Shaping a minibinder against a Chitinolyticbacter response regulator

The target, a response regulator from Chitinolyticbacter or one domain of it: MLTVLILEDHADLLECVAEELECLGHRPICSRTIDEARAQLAKHDDISVLITDLQLDGEMRGEAFALAAQAAHPGLRVVVTTGHSAEKLSEEGRRRFALLCKPYTFDALAQAIASPPPTPGMP

The starting design, an 84-residue minibinder: SEEEEEEEERERRREIIIFLLAMIMANLPELFKLAIKLSKADDPEDREEKLKKIINLIKRLIKLIMKFIKQLEKEAEEEEEEEQ

A model of the two together, with the target as the first chain:
Amino acid sequence: MLTVLILEDHADLLECVAEELECLGHRPICSRTIDEARAQLAKHDDISVLITDLQLDGEMRGEAFALAAQAAHPGLRVVVTTGHSAEKLSEEGRRRFALLCKPYTFDALAQAIASPPPTPGMP
Amino acid sequence: SEEEEEEEERERRREIIIFLLAMIMANLPELFKLAIKLSKADDPEDREEKLKKIINLIKRLIKLIMKFIKQLEKEAEEEEEEEQ
């Protein structure tokens, strides 16, 4: 069982992902804004995975948030979701994060949260 | 204005409807692949495993379909209100 923080500004999409995580045996924590997600990361020590949309509130702020979150929480694994290609991620983002392009399969979601990307300097 | 906000909300719902349908469609091919694997399974334990995967996938698809139906019902209700 993993505790997974989801950052998605569309409430119905957020519920969809949360319900799927519950089906996989995980504990979802939902947030619709960066401020809410940051508060949840500060409140819960057991969050091991962040799922964040690249585009939040019409702006491409998801990658910058994910990088900052990982810097503040070094064991945090990040899955980035997008309706766009991986070309929107920086080279560092592509190295640090798993990517899920919408629409995705249940298996792809499960693999992304279970398969951490390499963390620099960590075995 | 109130009219602009209502139109933006309807457009957002239509986008969610399209997304949910796309998610349902994206996961259907795996169901077919599992059915084919089940037809080729000779070992009882292998067949039971394949059946459990199929049932689990169907349960997850049902949840997605129910959300899709809910959004369609809301869209239909709003269209009736506009026509009146």

The site has an acidic helical stretch, with Asp12, Glu15, Glu19 and Glu20 surrounding Leu13 and Cys16, and His10 in an adjoining loop. Alongside runs a loop from Lys102 to Thr105, leading into Phe106 and Asp107. The binder meets this surface with two helices.

All structures and outcomes here are computed, and no affinity is measured. Target residues take three-letter names, while binder residues are spelled out. Each mutant is built on and compared with the parent sequence, the best design so far.

The first mutant changes arginine 60 to lysine. Binding-wise, it is predicted to be essentially unchanged. The arginine, on the second helix, forms a salt bridge with the target's Glu20 and rests against Cys23 and Phe106. Lysine keeps the charge, but its contacts cannot be placed reliably, and the parent sequence stays.

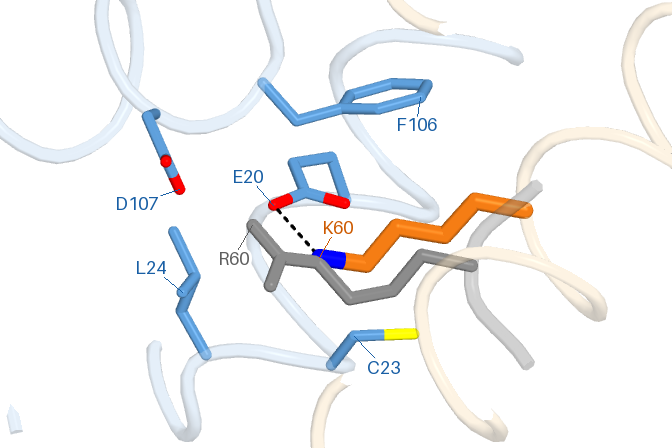
Arginine 60 to lysine near the target's Glu20, Cys23 and Phe106, with the old side chain gray, the new one orange and target residues blue. Each close-up shows one of several predicted models, with close polar atoms joined by dashes; some don't hold up in repeat predictions, and the text doesn't count them.

Following phenylalanine 19 to glutamine together with arginine 60 to lysine, the target is expected to be bound far better. On the first helix, phenylalanine lies against Leu13 and Lys102. Glutamine keeps the Leu13 contact and hydrogen-bonds to Lys102, while lysine 60 retains the Glu20 salt bridge. Since the lysine alone makes little difference, the gain probably comes from glutamine, at least in this pairing, with its amide suiting a charged neighbor. This becomes the parent sequence.

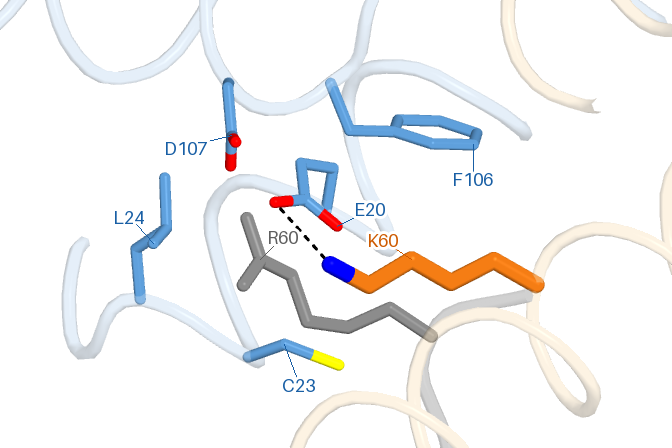
Arginine 60 to lysine, with the target's Glu20, Cys23 and Phe106.

With glutamine 19 to glutamate, alanine 22 to lysine, glutamate 30 to lysine and lysine 63 to proline, affinity is estimated to be lower. Positions 19 and 30 gain salt bridges to Lys102 and Asp107, and position 22 still touches Pro103. However, glutamate 19 sits near the like-charged Glu8, and proline 63 gives up a salt bridge to Glu19 and may distort its helix. The substitutions' separate effects are unknown.

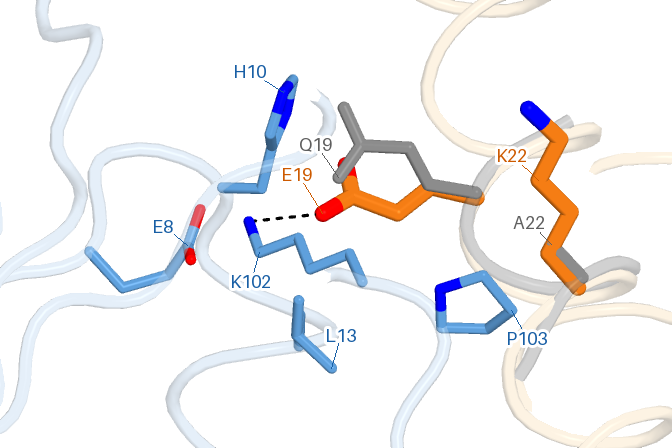
Glutamine 19 to glutamate and alanine 22 to lysine, with the target's Glu8, His10, Leu13, Lys102 and Pro103.

Changing leucine 64 to proline is predicted to impair binding severely. Leucine nestles against Cys16 and Phe106, whereas the mutant has no dependable docked position. Proline lacks the backbone hydrogen that a helix needs, so it plausibly disturbs both the helix and this hydrophobic contact.

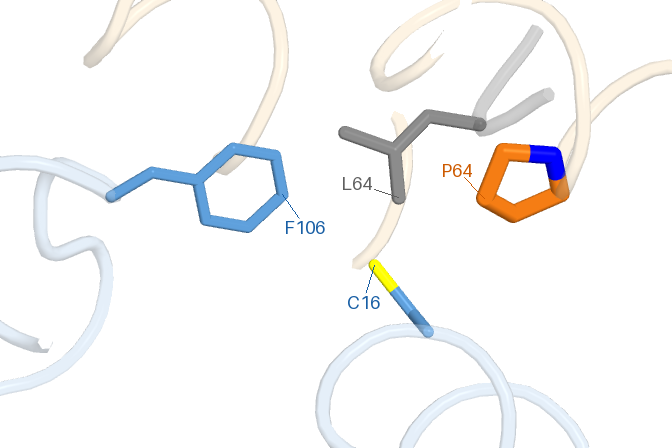
Leucine 64 to proline, with the target's Cys16 and Phe106.

After glutamate 30 to lysine alone, the target is expected to be bound far worse. The glutamate lies close to Asp107, so reversing its charge looks attractive, yet the mutant cannot be docked with confidence. The contacts do not explain this loss.

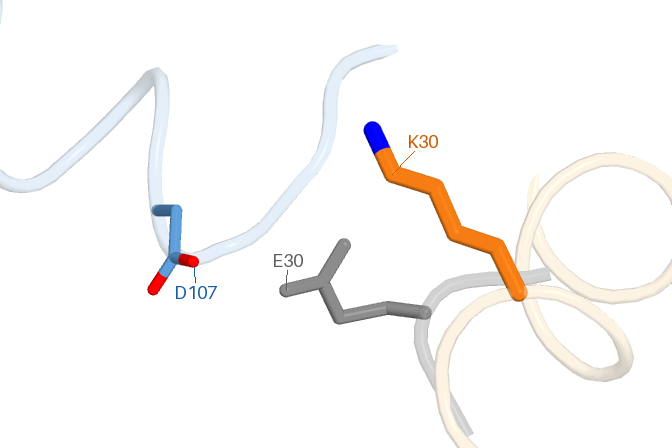
Glutamate 30 to lysine beside the target's Asp107, with the mutant laid onto the parent's pose.

The mutant combining isoleucine 16 to leucine, alanine 22 to phenylalanine, asparagine 27 to leucine and lysine 60 to tyrosine has a far lower estimated affinity. Its placement is uncertain. In the parent sequence, positions 16 and 22 touch His10 and Pro103, asparagine 27 hydrogen-bonds to the backbone of Tyr104 and Phe106, and lysine 60 pairs with Glu20. Leucine cannot make those hydrogen bonds, nor tyrosine that salt bridge, and either loss could contribute.

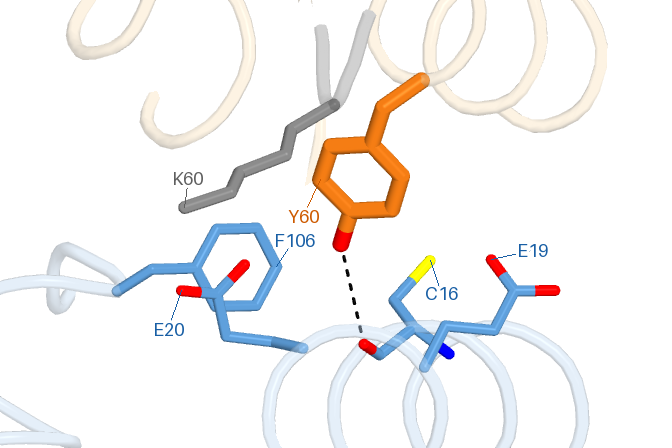
Lysine 60 to tyrosine, with the target's Cys16, Glu19, Glu20 and Phe106.

Alanine 26 to valine is predicted to improve binding. Alanine reaches only Pro103, while valine also meets Tyr104 and Thr105, and glutamate 30 now settles against Thr105. The larger nonpolar side chain appears to fill spare room along the loop. Valine joins the parent sequence.

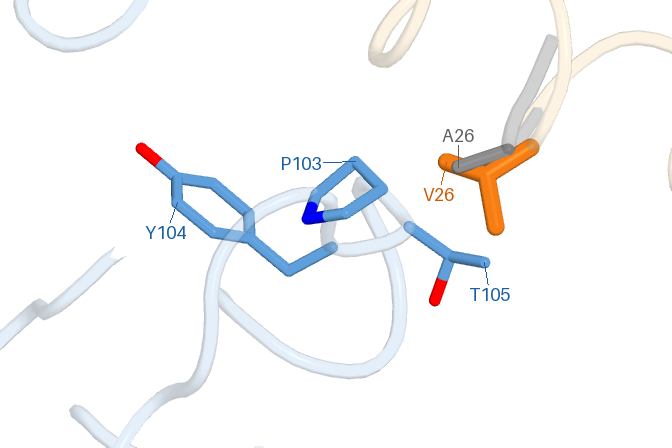
Alanine 26 to valine, with the target's Pro103, Tyr104 and Thr105.

Following glutamate 15 to aspartate and asparagine 27 to aspartate, the target is expected to be bound far worse. No reliable complex emerges. Glutamate 15 only grazes His10, so suspicion falls on position 27. Aspartate resembles asparagine in shape but cannot donate a hydrogen bond to a backbone carbonyl.

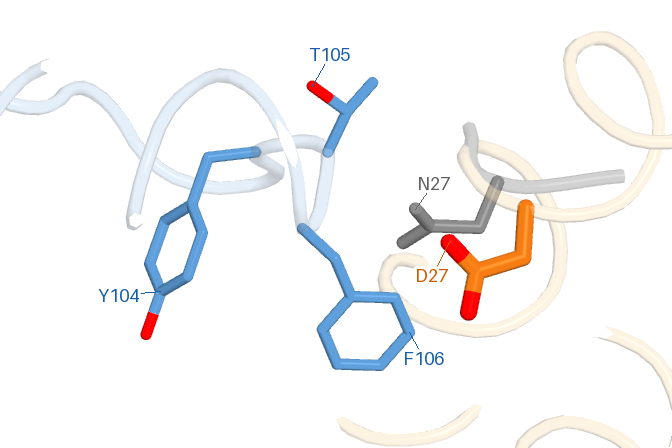
Asparagine 27 to aspartate near the target's Tyr104, Thr105 and Phe106, with the mutant laid onto the parent's pose.

With methionine 23 to isoleucine and asparagine 27 to glutamine, estimated affinity is far lower. Again the binder's position is unresolved. Flexible methionine lies along Pro103 and Tyr104, where branched isoleucine may fit poorly. Glutamine keeps the amide of asparagine but may carry it too far for the backbone hydrogen bonds.

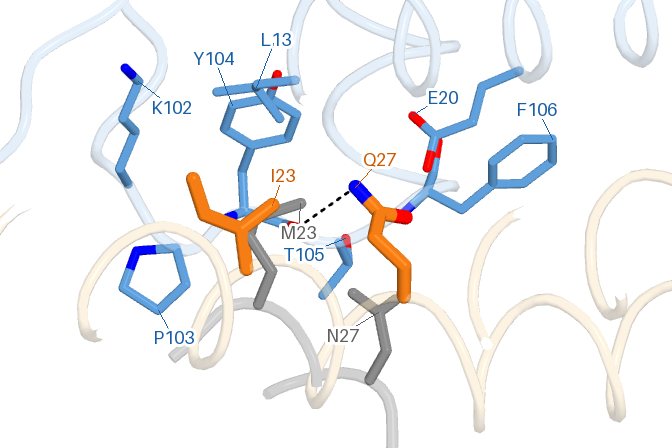
Asparagine 27 to glutamine and methionine 23 to isoleucine, with target residues including Pro103, Tyr104, Thr105 and Phe106.

Changing glutamate 30 to aspartate is predicted to impair binding. Glutamate leans on Thr105, while the shorter aspartate makes no lasting contact with the target. With the charge preserved, reach seems to matter here.

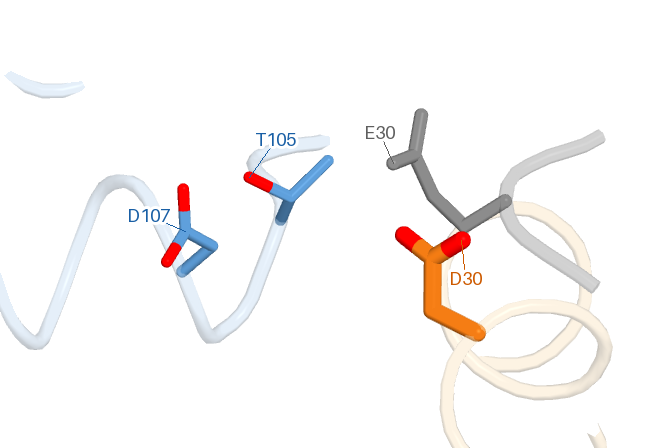
Glutamate 30 to aspartate, with the target's Thr105 and Asp107.

After glutamate 30 to alanine and lysine 60 to arginine, the target is expected to be bound far worse. Alanine loses Thr105, and the binder shifts. Arginine pairs with Glu15 and Glu19 in place of Glu20, and glutamine 19 lets go of Leu13 and Lys102. The new salt bridges apparently fail to make up for the lost arrangement.

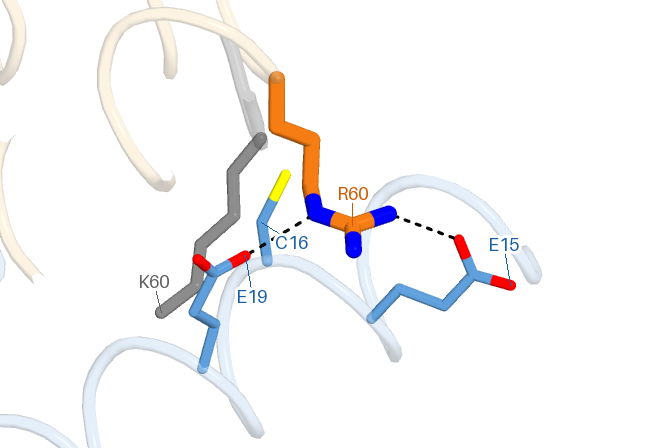
Lysine 60 to arginine near the target's Glu15, Cys16 and Glu19, with the old binder laid onto the new pose.

The mutant with glutamine 19 to leucine and leucine 64 to tyrosine has an estimated affinity close to that of the parent sequence. Leucine 19 touches Lys102 but loses the hydrogen bond and Leu13. Tyrosine keeps Cys16 and Phe106 and extends to Leu13. A gain may offset a loss, or both may be harmless. Neither is carried forward.

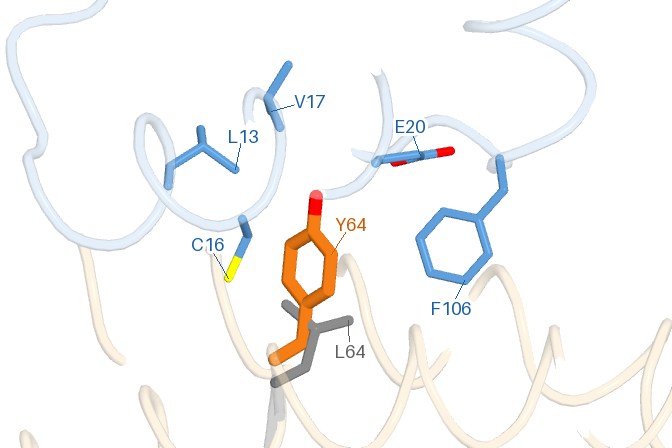
Leucine 64 to tyrosine, with the target's Leu13, Cys16 and Phe106.

Together, glutamine 19 to threonine, valine 26 to alanine, lysine 60 to arginine and leucine 64 to methionine are predicted to impair binding severely. Arginine keeps the Glu20 salt bridge, and methionine keeps Cys16 and Phe106. The clearer losses are on the first helix, where threonine only brushes Leu13 and Lys102, and alanine retreats to Pro103. Both side chains are probably too short.

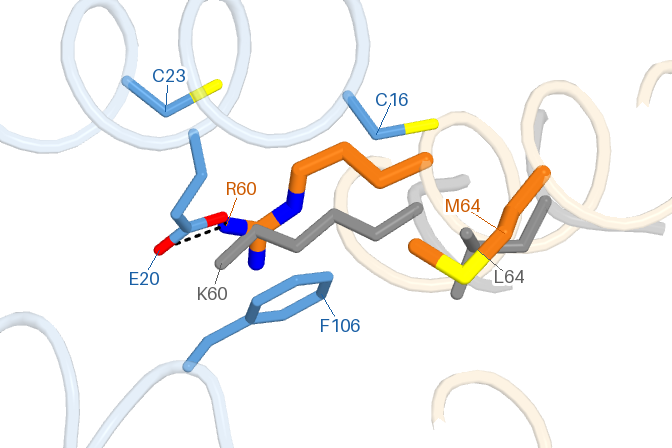
Lysine 60 to arginine and leucine 64 to methionine, with the target's Cys16, Glu20, Cys23 and Phe106.

Following arginine 12 to leucine, glutamine 19 to asparagine, leucine 20 to glutamate and leucine 57 to isoleucine, the target is expected to be bound far worse. The mutant has no trustworthy pose. Leucine 20 sits against Asp12, where glutamate could be repelled, and asparagine 19 may fall short of Lys102. Effects at position 12, which skims His10, and position 57, against Phe106, cannot be excluded.

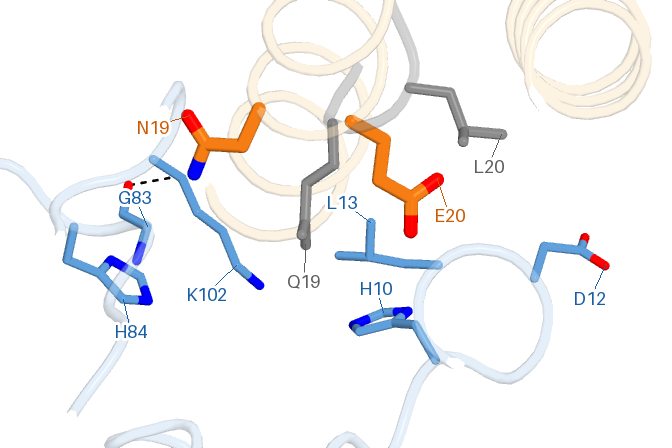
Glutamine 19 to asparagine and leucine 20 to glutamate, with target residues including Asp12, Leu13 and Lys102.

With glutamate 30 to aspartate, lysine 63 to glycine, lysine 67 to arginine and glutamine 71 to asparagine, affinity is estimated to be lower. Positions 30, 63 and 71 lose their respective partners, Thr105, Glu19 and Asp12. The binder shifts, position 67 trades a salt bridge with Glu15 for one with Asp12, and glutamine 19 loses its contacts. Aspartate 30 is unfavorable on its own, so the other substitutions are hard to judge.

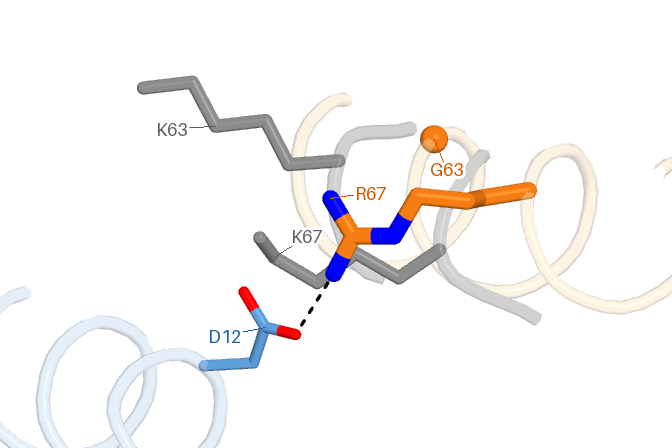
Lysine 67 to arginine and lysine 63 to glycine, with the target's Asp12 and the old binder laid onto the new pose.

Combining arginine 12 to phenylalanine, glutamate 15 to aspartate, isoleucine 16 to leucine and lysine 67 to arginine is predicted to improve binding. Positions 12 and 15 previously only graze His10. Now phenylalanine lies against Asp9 and His10, and aspartate hydrogen-bonds to His10. Leucine 16 adds Asp12 to its contacts with His10 and Leu13. Where lysine 67 pairs with Glu15, arginine's broad charged group also reaches Asp12 and Glu19.

All four substitutions are kept, though none can be credited alone. Three of them also appear in mutants that fare worse, a reminder that a combination says little about each member.

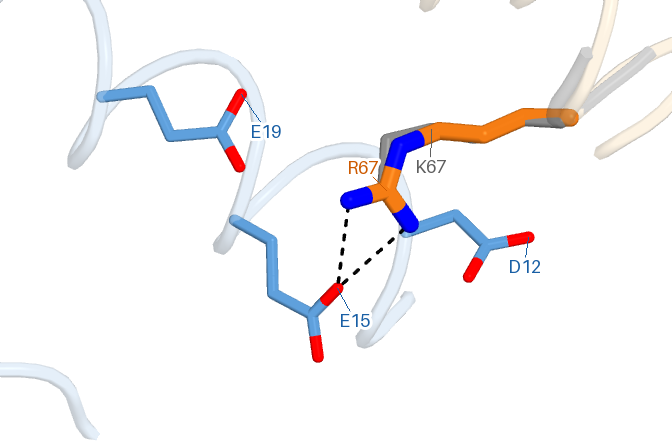
Lysine 67 to arginine, with the target's Asp12, Glu15 and Glu19.

This mutant is the best design overall, with a confidently modelled interface and far better predicted binding than the start: SEEEEEEEEREFRRDLIIQLLAMIMVNLPELFKLAIKLSKADDPEDREEKLKKIINLIKKLIKLIMRFIKQLEKEAEEEEEEEQ

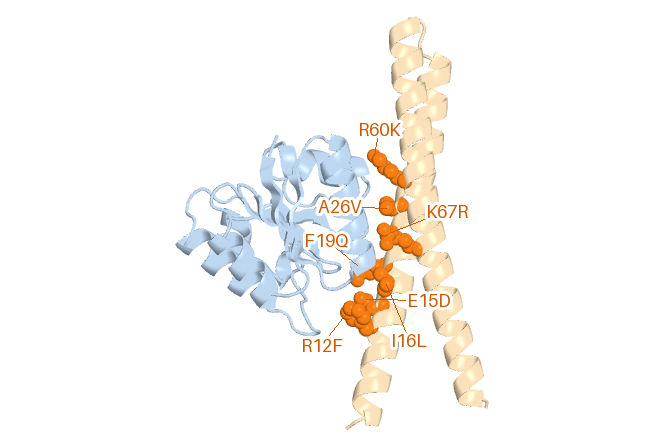
The final complex, with the target pale blue, the binder pale orange and side chains that differ from the start as orange spheres.

On the binder's first helix, the predictions favor a close fit along the target's loops. That means glutamine 19 between Leu13 and Lys102, methionine 23 and valine 26 against Pro103 and Tyr104, and glutamate 30 reaching Thr105. Asparagine 27 bonds to the loop's backbone, and every mutant replacing it fares far worse, although each carries other changes. Around His10, phenylalanine 12, aspartate 15 and leucine 16 are favored as part of a group.

On the second helix, the predictions favor hydrophobic side chains at 57 and 64 against Phe106, and positive charges at 60, 63 and 67 facing the acidic stretch. They argue against proline in this helix, shortening side chains that just reach their partners, and reversing the charge at position 30 simply because Asp107 is nearby.